# Changing side chains on a minibinder for a Cellulomonas PE domain

The binder covered a surface of helices and connecting loop on a PE domain-containing protein from Cellulomonas. Leucines, alanines and aromatic rings made much of this surface nonpolar, with charged and polar side chains scattered among them.

Target sequence: MNGFEVAYDALAHGARGHDALAAETRSAQRALAGARLPEGALGKLPQSQEIAATFAGQYTAVETGLDGLVRAFEQIGTGLGLTIETYRDGDTAVADAFRVGER

Starting design, a three-helix minibinder of 74 residues: SDKELVEEIKREAESTLEILEKLAEKVKDKSPEGEKIVEAAIDLVRKVRDAASRHPPDEDSPDEFGALLIAAFN

Predicted complex (target, then binder):
Amino acid sequence: MNGFEVAYDALAHGARGHDALAAETRSAQRALAGARLPEGALGKLPQSQEIAATFAGQYTAVETGLDGLVRAFEQIGTGLGLTIETYRDGDTAVADAFRVGER
Amino acid sequence: SDKELVEEIKREAESTLEILEKLAEKVKDKSPEGEKIVEAAIDLVRKVRDAASRHPPDEDSPDEFGALLIAAFN
Repeated sequence: MNGFEVAYDALAHGARGHDALAAETRSAQRALAGARLPEGALGKLPQSQEIAATFAGQYTAVETGLDGLVRAFEQIGTGLGLTIETYRDGDTAVADAFRVGER
Repeated sequence: SDKELVEEIKREAESTLEILEKLAEKVKDKSPEGEKIVEAAIDLVRKVRDAASRHPPDEDSPDEFGALLIAAFN
């Protein structure tokens, strides 16, 4: 069935695309961790505690947002995969209906 | 030394910005909320890069780097 092959290919392509975005977002998370300020990086400034706390707070908010983005892309990729499986299950149900009705 | 630490921070920030900017481009058509999150990450790292770039190489005190960061975050 050429129409089913085209729909299946489109869903599979979309699922892989969103999985790739999740992987790229994870790569960005690793890069961001590498750019984290090491302990003592700000030296002995009188305001160093205030800066460290502000930076840590903003880092946490960004990391939490990126974690959510990874999960969203993974959920979209998974949902497309489940749609593919539902399509196959429906095709199997049609095949089973023919088998039962043969008599 | 403090100069070497600030220079390393600058290099790491520049590398991170390249990755984040490419990600932002790929995300913008797929998730407007995701683009905002990635842009917030870019803004955070850009402040670090800019502070490290303005820290003079022959500065005697690391306190100037911290002051530049305070200014960038405000």

All structures and outcomes described here were computed, and none was tested by experiment.

The binder's first helix ran along the target from Leu21 to the loop residue Leu37. Its second lay against the target's Phe55, Gln58, Tyr59 and Leu66, and its third reached from the target's Leu42 to Gln58. Each variant was built on and compared with the best design so far, called the reference.

## Thr16→Val + Ile19→Leu + Ala40→Thr

Relative to the starting design, Thr16→Val + Ile19→Leu + Ala40→Thr lowered the predicted affinity. In the binder's first helix, Thr16 had hydrogen-bonded to the backbone of target Ala31, and Ile19 had rested on target Ala28 and Ala31. Ala40, in its second helix, had grazed target Val62. Valine lacks the hydroxyl for that bond, but the variant could not be placed reliably, so the cause remained open.

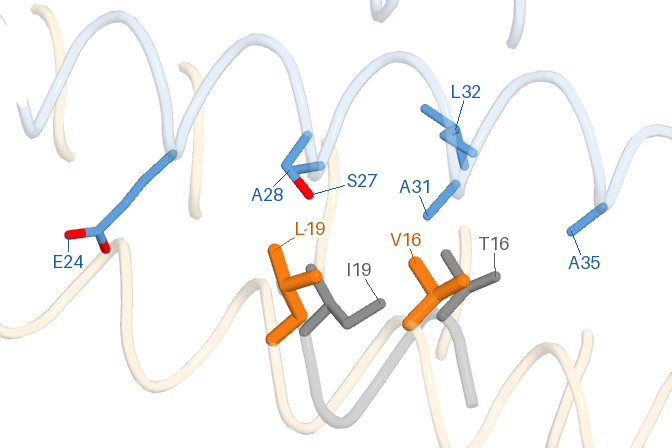
Thr16→Val + Ile19→Leu near target Ala28, Ala31 and Leu32, with old side chains in gray, new ones in orange and target residues in blue. Throughout, dashed lines are the polar contacts of just the one model drawn; the text follows the consensus of the predictions, so the two can differ.

## Leu23→Arg + Leu44→Met + Val48→Asp

The Leu23→Arg + Leu44→Met + Val48→Asp variant was predicted to bind less strongly than the reference. Binder Leu23 had lain against target Glu24 and Thr25, while Leu44 and Val48 of the binder's second helix had shared target Phe55. Burying aspartate beside that ring would probably be costly, although no dependable complex emerged and the three changes were not separated.

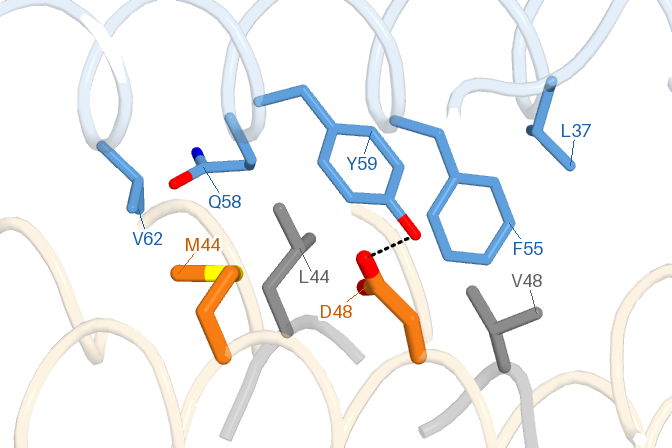
Leu44→Met + Val48→Asp beside target Leu37, Phe55, Gln58 and Tyr59.

## Leu44→Glu + Ile70→Leu

With Leu44→Glu + Ile70→Leu, predicted binding suffered. Binder Leu44 had fitted against target Phe55, Gln58 and Tyr59, and Ile70, in the binder's third helix, against target Gln47 and Ile51. The new contacts were uncertain. Putting a charge on an aromatic patch seemed a likelier cause than exchanging one nonpolar shape for another.

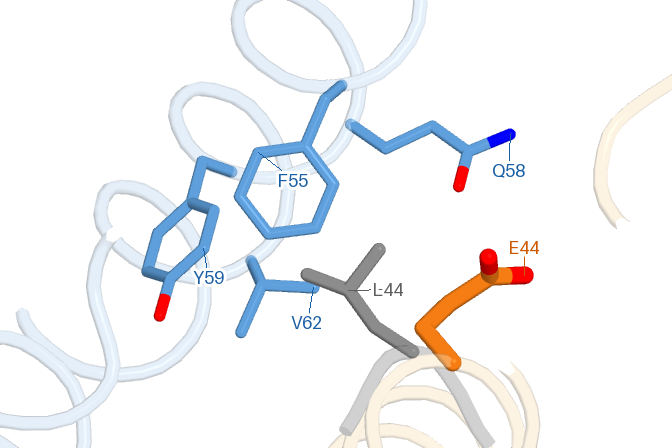
Leu44→Glu, superimposed on the reference pose, near target Phe55, Gln58 and Tyr59.

## Ile9→Leu + Leu44→Asp + Phe73→Trp

Grafting Ile9→Leu + Leu44→Asp + Phe73→Trp onto the reference loosened its modelled grip. Binder Ile9 had touched target Leu37, and binder Phe73 had covered target Thr54, Phe55 and Gln58. The variant brought both a carboxylate and a larger ring to the neighborhood of target Phe55. Either might have disturbed it, but there was no trustworthy arrangement to inspect.

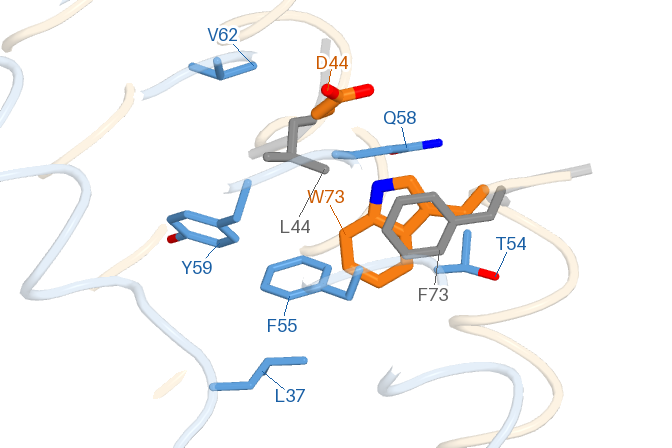
Phe73→Trp + Leu44→Asp, superimposed on the reference pose, near target Thr54, Phe55, Gln58 and Tyr59.

## Ala41→Leu

The computed outcome for Ala41→Leu, compared with the reference, was a loss. This alanine in the binder's second helix had only brushed target Val62. The leucine variant found no clear position on the target, perhaps because there was little room here for more than a methyl group.

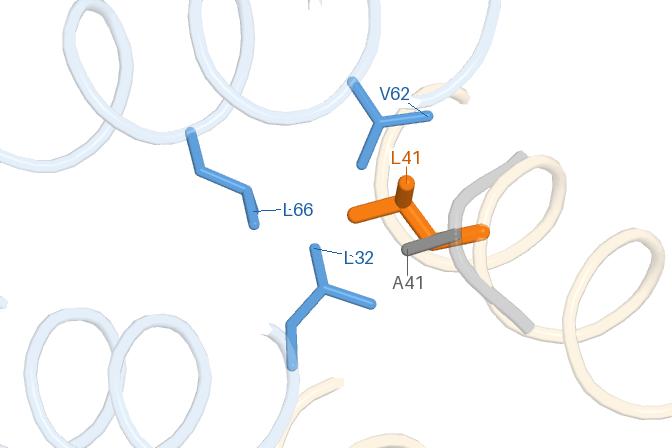
Ala41→Leu, superimposed on the reference pose, among target Leu32, Val62 and Leu66.

## Leu23→Trp

With Leu23→Trp present, the binder's predicted hold loosened. Leucine had packed against target Glu24 and Thr25, polar residues that also offer carbon atoms for contact. A broad, rigid indole may have fitted there poorly, though the variant's placement was too doubtful to show a clash. The starting design remained the reference.

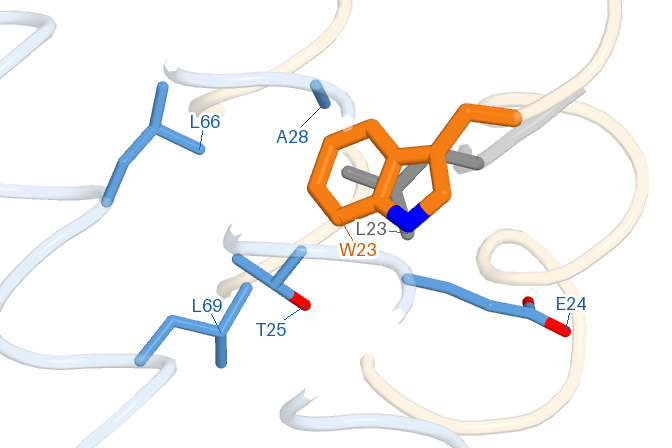
Leu23→Trp near target Glu24, Thr25 and Ala28.

## Leu5→Glu

Relative to the reference, Leu5→Glu greatly raised the predicted affinity. Position 5, early in the binder's first helix, made only glancing contact with target Pro38 before and after, so the contacts did not explain the gain. Glutamate may simply have suited an exposed site near a helix's amino end, where negative charge is often stabilizing. This variant became the reference.

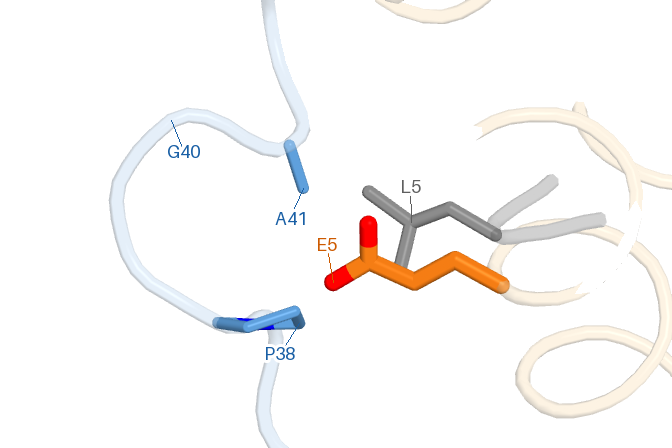
Leu5→Glu beside target Pro38, Gly40 and Ala41.

## Thr16→Val + Asp60→Lys

The Thr16→Val + Asp60→Lys variant was predicted to bind far less strongly than the reference. Binder Val16 still packed against target Ala31 and Leu32 but lost the backbone hydrogen bond. Position 60, in a binder loop, reversed its charge and had no lasting target contact in either form. New contacts elsewhere, including a hydrogen bond from binder Asp63 to target Ser48, did not compensate. Neither change could be blamed alone.

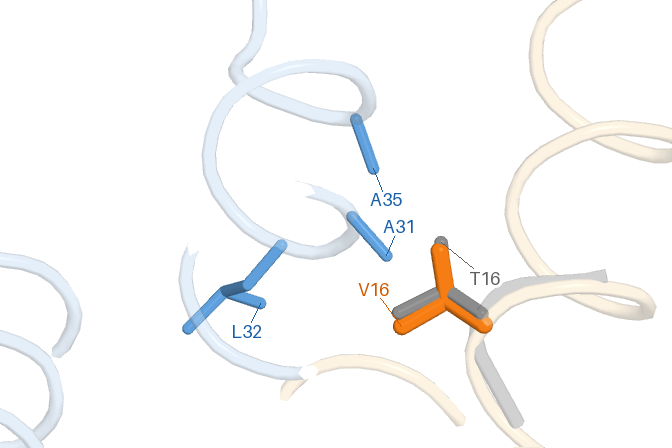
Thr16→Val against target Ala31, Leu32 and Ala35.

## Phe65→Leu

With Phe65→Leu, computed binding suffered. The phenylalanine had reached from the binder's third helix to Leu37 and Leu42 in the target's loop, whereas leucine merely skimmed target Ala41 and Leu42. In this setting, the smaller side chain apparently left the nonpolar loop less well covered.

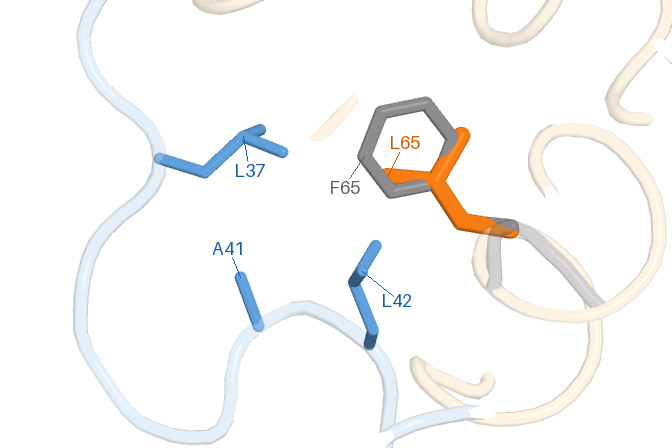
Phe65→Leu near target Leu37, Ala41 and Leu42.

## Glu12→Ile + Leu23→Ile + Lys30→Trp

Grafting Glu12→Ile + Leu23→Ile + Lys30→Trp onto the reference sharply loosened its predicted grip. Along the binder's first helix, Glu12 had brushed target Gly34 and Ala35, Leu23 had met target Glu24 and Thr25, and Lys30 had lain across target Leu21. Isoleucine branches close to the backbone, so adding two may have disturbed the helix or its fit. Without a reliable complex, this remained conjecture.

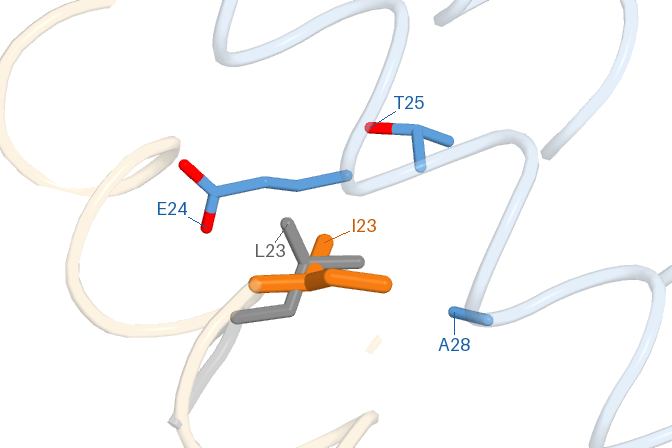
Leu23→Ile, superimposed on the reference pose, near target Glu24, Thr25 and Ala28.

## Ile9→Trp + Phe65→Leu

The predicted outcome for Ile9→Trp + Phe65→Leu was a gain over the reference. Where binder Ile9 had met only target Leu37, tryptophan spread across target Ala35, Arg36, Leu37 and Pro38 and hydrogen-bonded to the backbone of the first two. An indole suits such a loop because it offers both a wide nonpolar face and an NH group for free carbonyls.

The binder shifted, bringing its Leu65 against target Leu45, Gln47, Ser48 and Ile51. Binder Val6 and Val48 gained target Ala41 and Leu37, respectively, while binder Leu44 left target Phe55. Since Phe65→Leu alone had been unfavorable, the gain pointed to tryptophan, at least in leucine's company. Both changes joined Glu5 in the new reference.

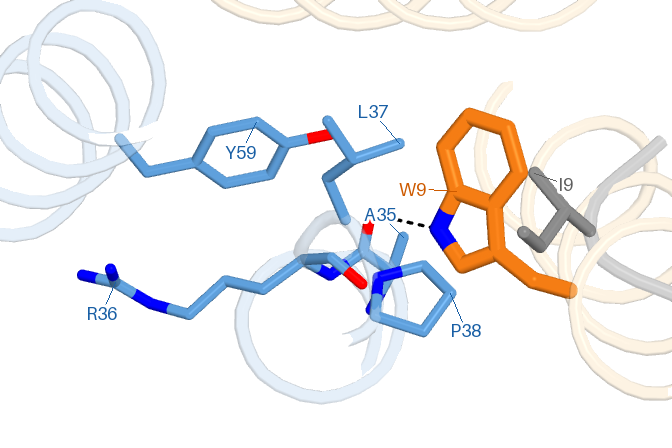
Ile9→Trp beside target Ala35, Arg36, Leu37 and Pro38.

## Asp2→Phe + Val38→Glu + Leu69→Val

With Asp2→Phe + Val38→Glu + Leu69→Val present, the modelled hold loosened greatly. Binder Phe2 scarcely reached target Ala41, and binder Glu38 put a charge near target Leu66 and Leu69, where valine had been. The binder's own position 69 traded target Ile51 for Leu42 and Phe55 as the pose moved. Binder Glu5, Val6 and Trp9 each lost a contact with the target's loop. Those losses and the new charge may both have contributed.

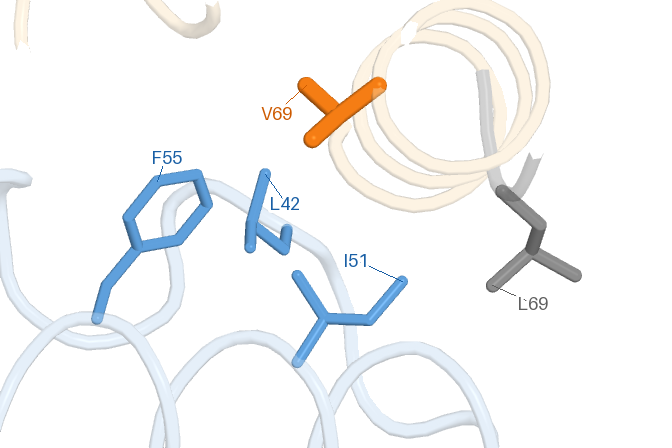
Leu69→Val near target Leu42, Ile51 and Phe55, with the reference binder superimposed on the new pose.

## Trp9→Val + Leu65→Phe + Leu69→Phe

Relative to the reference, Trp9→Val + Leu65→Phe + Leu69→Phe lowered the expected affinity. Binder Val9 hardly reached the target's loop and made neither of tryptophan's hydrogen bonds. In a shifted pose, binder Phe65 met target Leu42, and binder Phe69 met target Leu37, Leu42, Ile51 and Phe55. This aromatic packing seemingly could not replace what had been lost, consistent with an important role for Trp9.

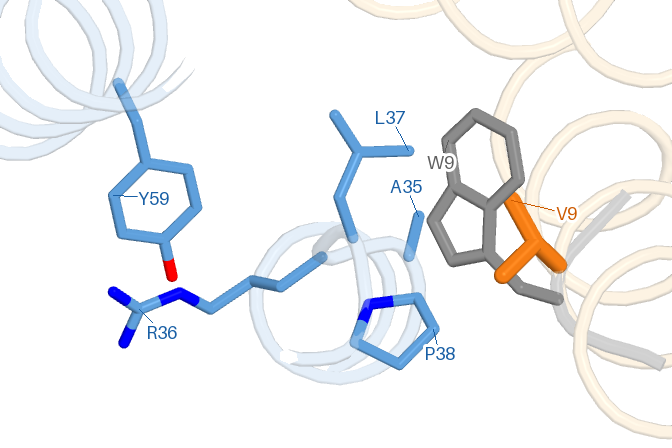
Trp9→Val beside target Ala35, Arg36, Leu37 and Pro38.

## Val38→Leu + Val48→Ile

The Val38→Leu + Val48→Ile variant was computed to bind much less strongly than the reference. Each change added one carbon to the binder's second helix. Leu38 made fuller contact with target Leu66, while Ile48 kept target Phe55 and Tyr59 but lost target Leu37. These modest differences did not readily explain so large a loss, although crowding was a possibility.

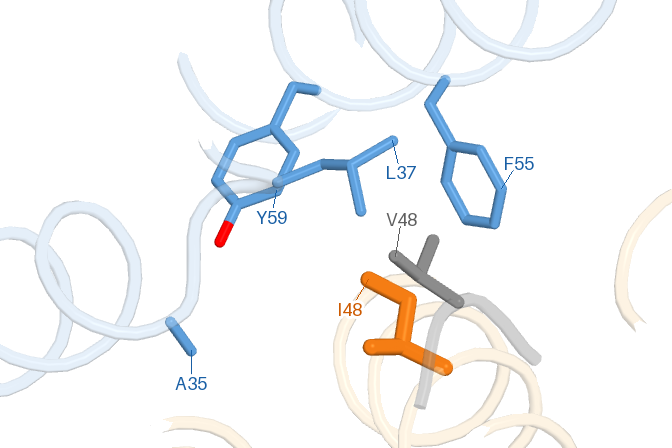
Val48→Ile among target Leu37, Phe55 and Tyr59.

## Thr16→Val + Lys26→Leu + Val48→Leu

With Thr16→Val + Lys26→Leu + Val48→Leu, predicted binding suffered. Binder Val16 gave up the hydrogen bond to target Ala31. Binder Leu26 still touched target Glu24 but could not form lysine's salt bridge, and binder Leu48 retained target Phe55 while losing Leu37 and Tyr59. Every change removed something, so none could be singled out, though a larger residue at position 48 had again lost contact with the loop.

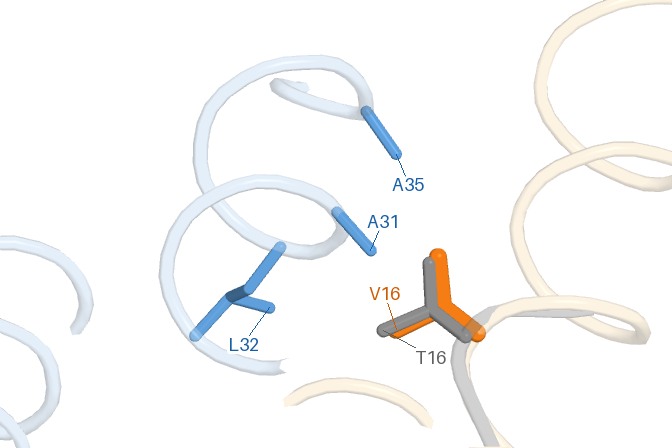
Thr16→Val near target Ala31, Leu32 and Ala35.

## Thr16→Val + Gly66→Leu + Leu69→Asp

Grafting Thr16→Val + Gly66→Leu + Leu69→Asp onto the reference improved its predicted grip. Binder Val16 packed against target Ala31 and Leu32 without the hydrogen bond, which was therefore dispensable here. In the binder's third helix, Gly66 had only grazed target Gln47, whereas leucine lay against target Gln47 and Ser48. Binder Asp69 kept just a trace of the former contact with target Ile51.

Nearby, binder Ile70 gained target Gln47 and Glu50, and binder His55 exchanged a hydrogen bond to target Leu42 for packing. Replacing glycine plausibly steadied the helix and added surface, but no variant tested that change alone. All three were kept.

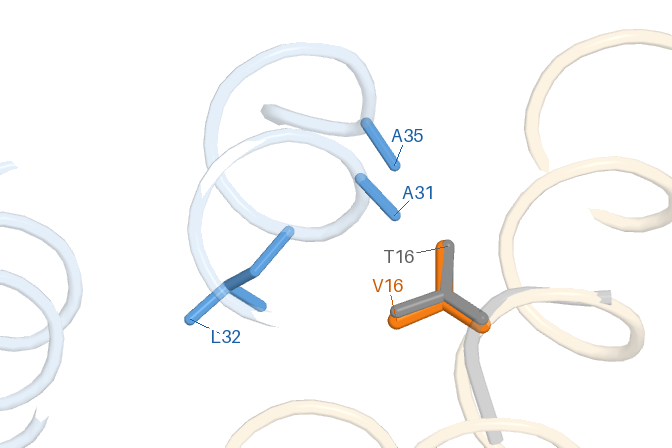
Thr16→Val beside target Ala31, Leu32 and Ala35.

## Leu5→Glu + Ile9→Trp + Thr16→Val + Phe65→Leu + Gly66→Leu + Leu69→Asp

The last variant, carrying these six changes, was the best overall and was predicted to bind far better than the starting design, in a confidently modelled complex.

Final sequence: SDKEEVEEWKREAESVLEILEKLAEKVKDKSPEGEKIVEAAIDLVRKVRDAASRHPPDEDSPDELLALDIAAFN

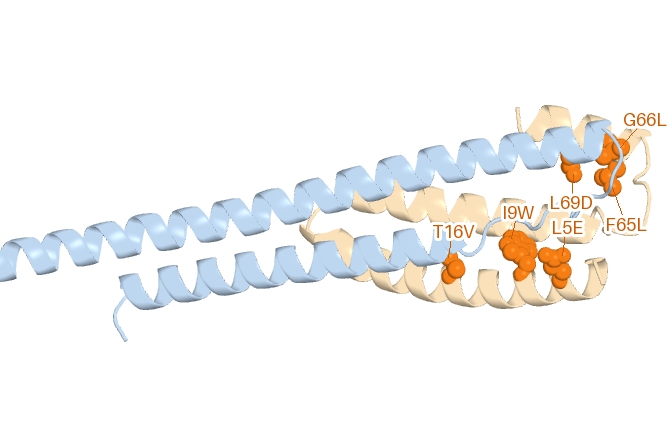
The final complex, with the target in pale blue, the binder in pale orange and side chains that differ from the start as orange spheres.

The predictions favored a binder that engaged the target's loop as well as its helices. Tryptophan at binder position 9 supplied packing and backbone hydrogen bonds along target Ala35 to Pro38, and glutamate was much preferred to leucine at position 5. Farther along that helix, the best design used aliphatic side chains at 16, 19 and 23. Binder Asp2 and Lys26 formed salt bridges with target Lys44 and Glu24, respectively.

At the center, the predictions favored keeping binder Ala41 small, with Leu44, Val48 and Phe73 as nonpolar partners for the patch around target Phe55, Gln58 and Tyr59. Binder Leu66 and Ile70 extended the packing over target Gln47 to Ile51. The clearest changes to avoid were bulky replacements at binder positions 23 and 41. With less certainty, because the changes came in groups, the predictions also disfavored shrinking Trp9, enlarging Val48, and placing acidic side chains at binder positions 38, 44 or 48.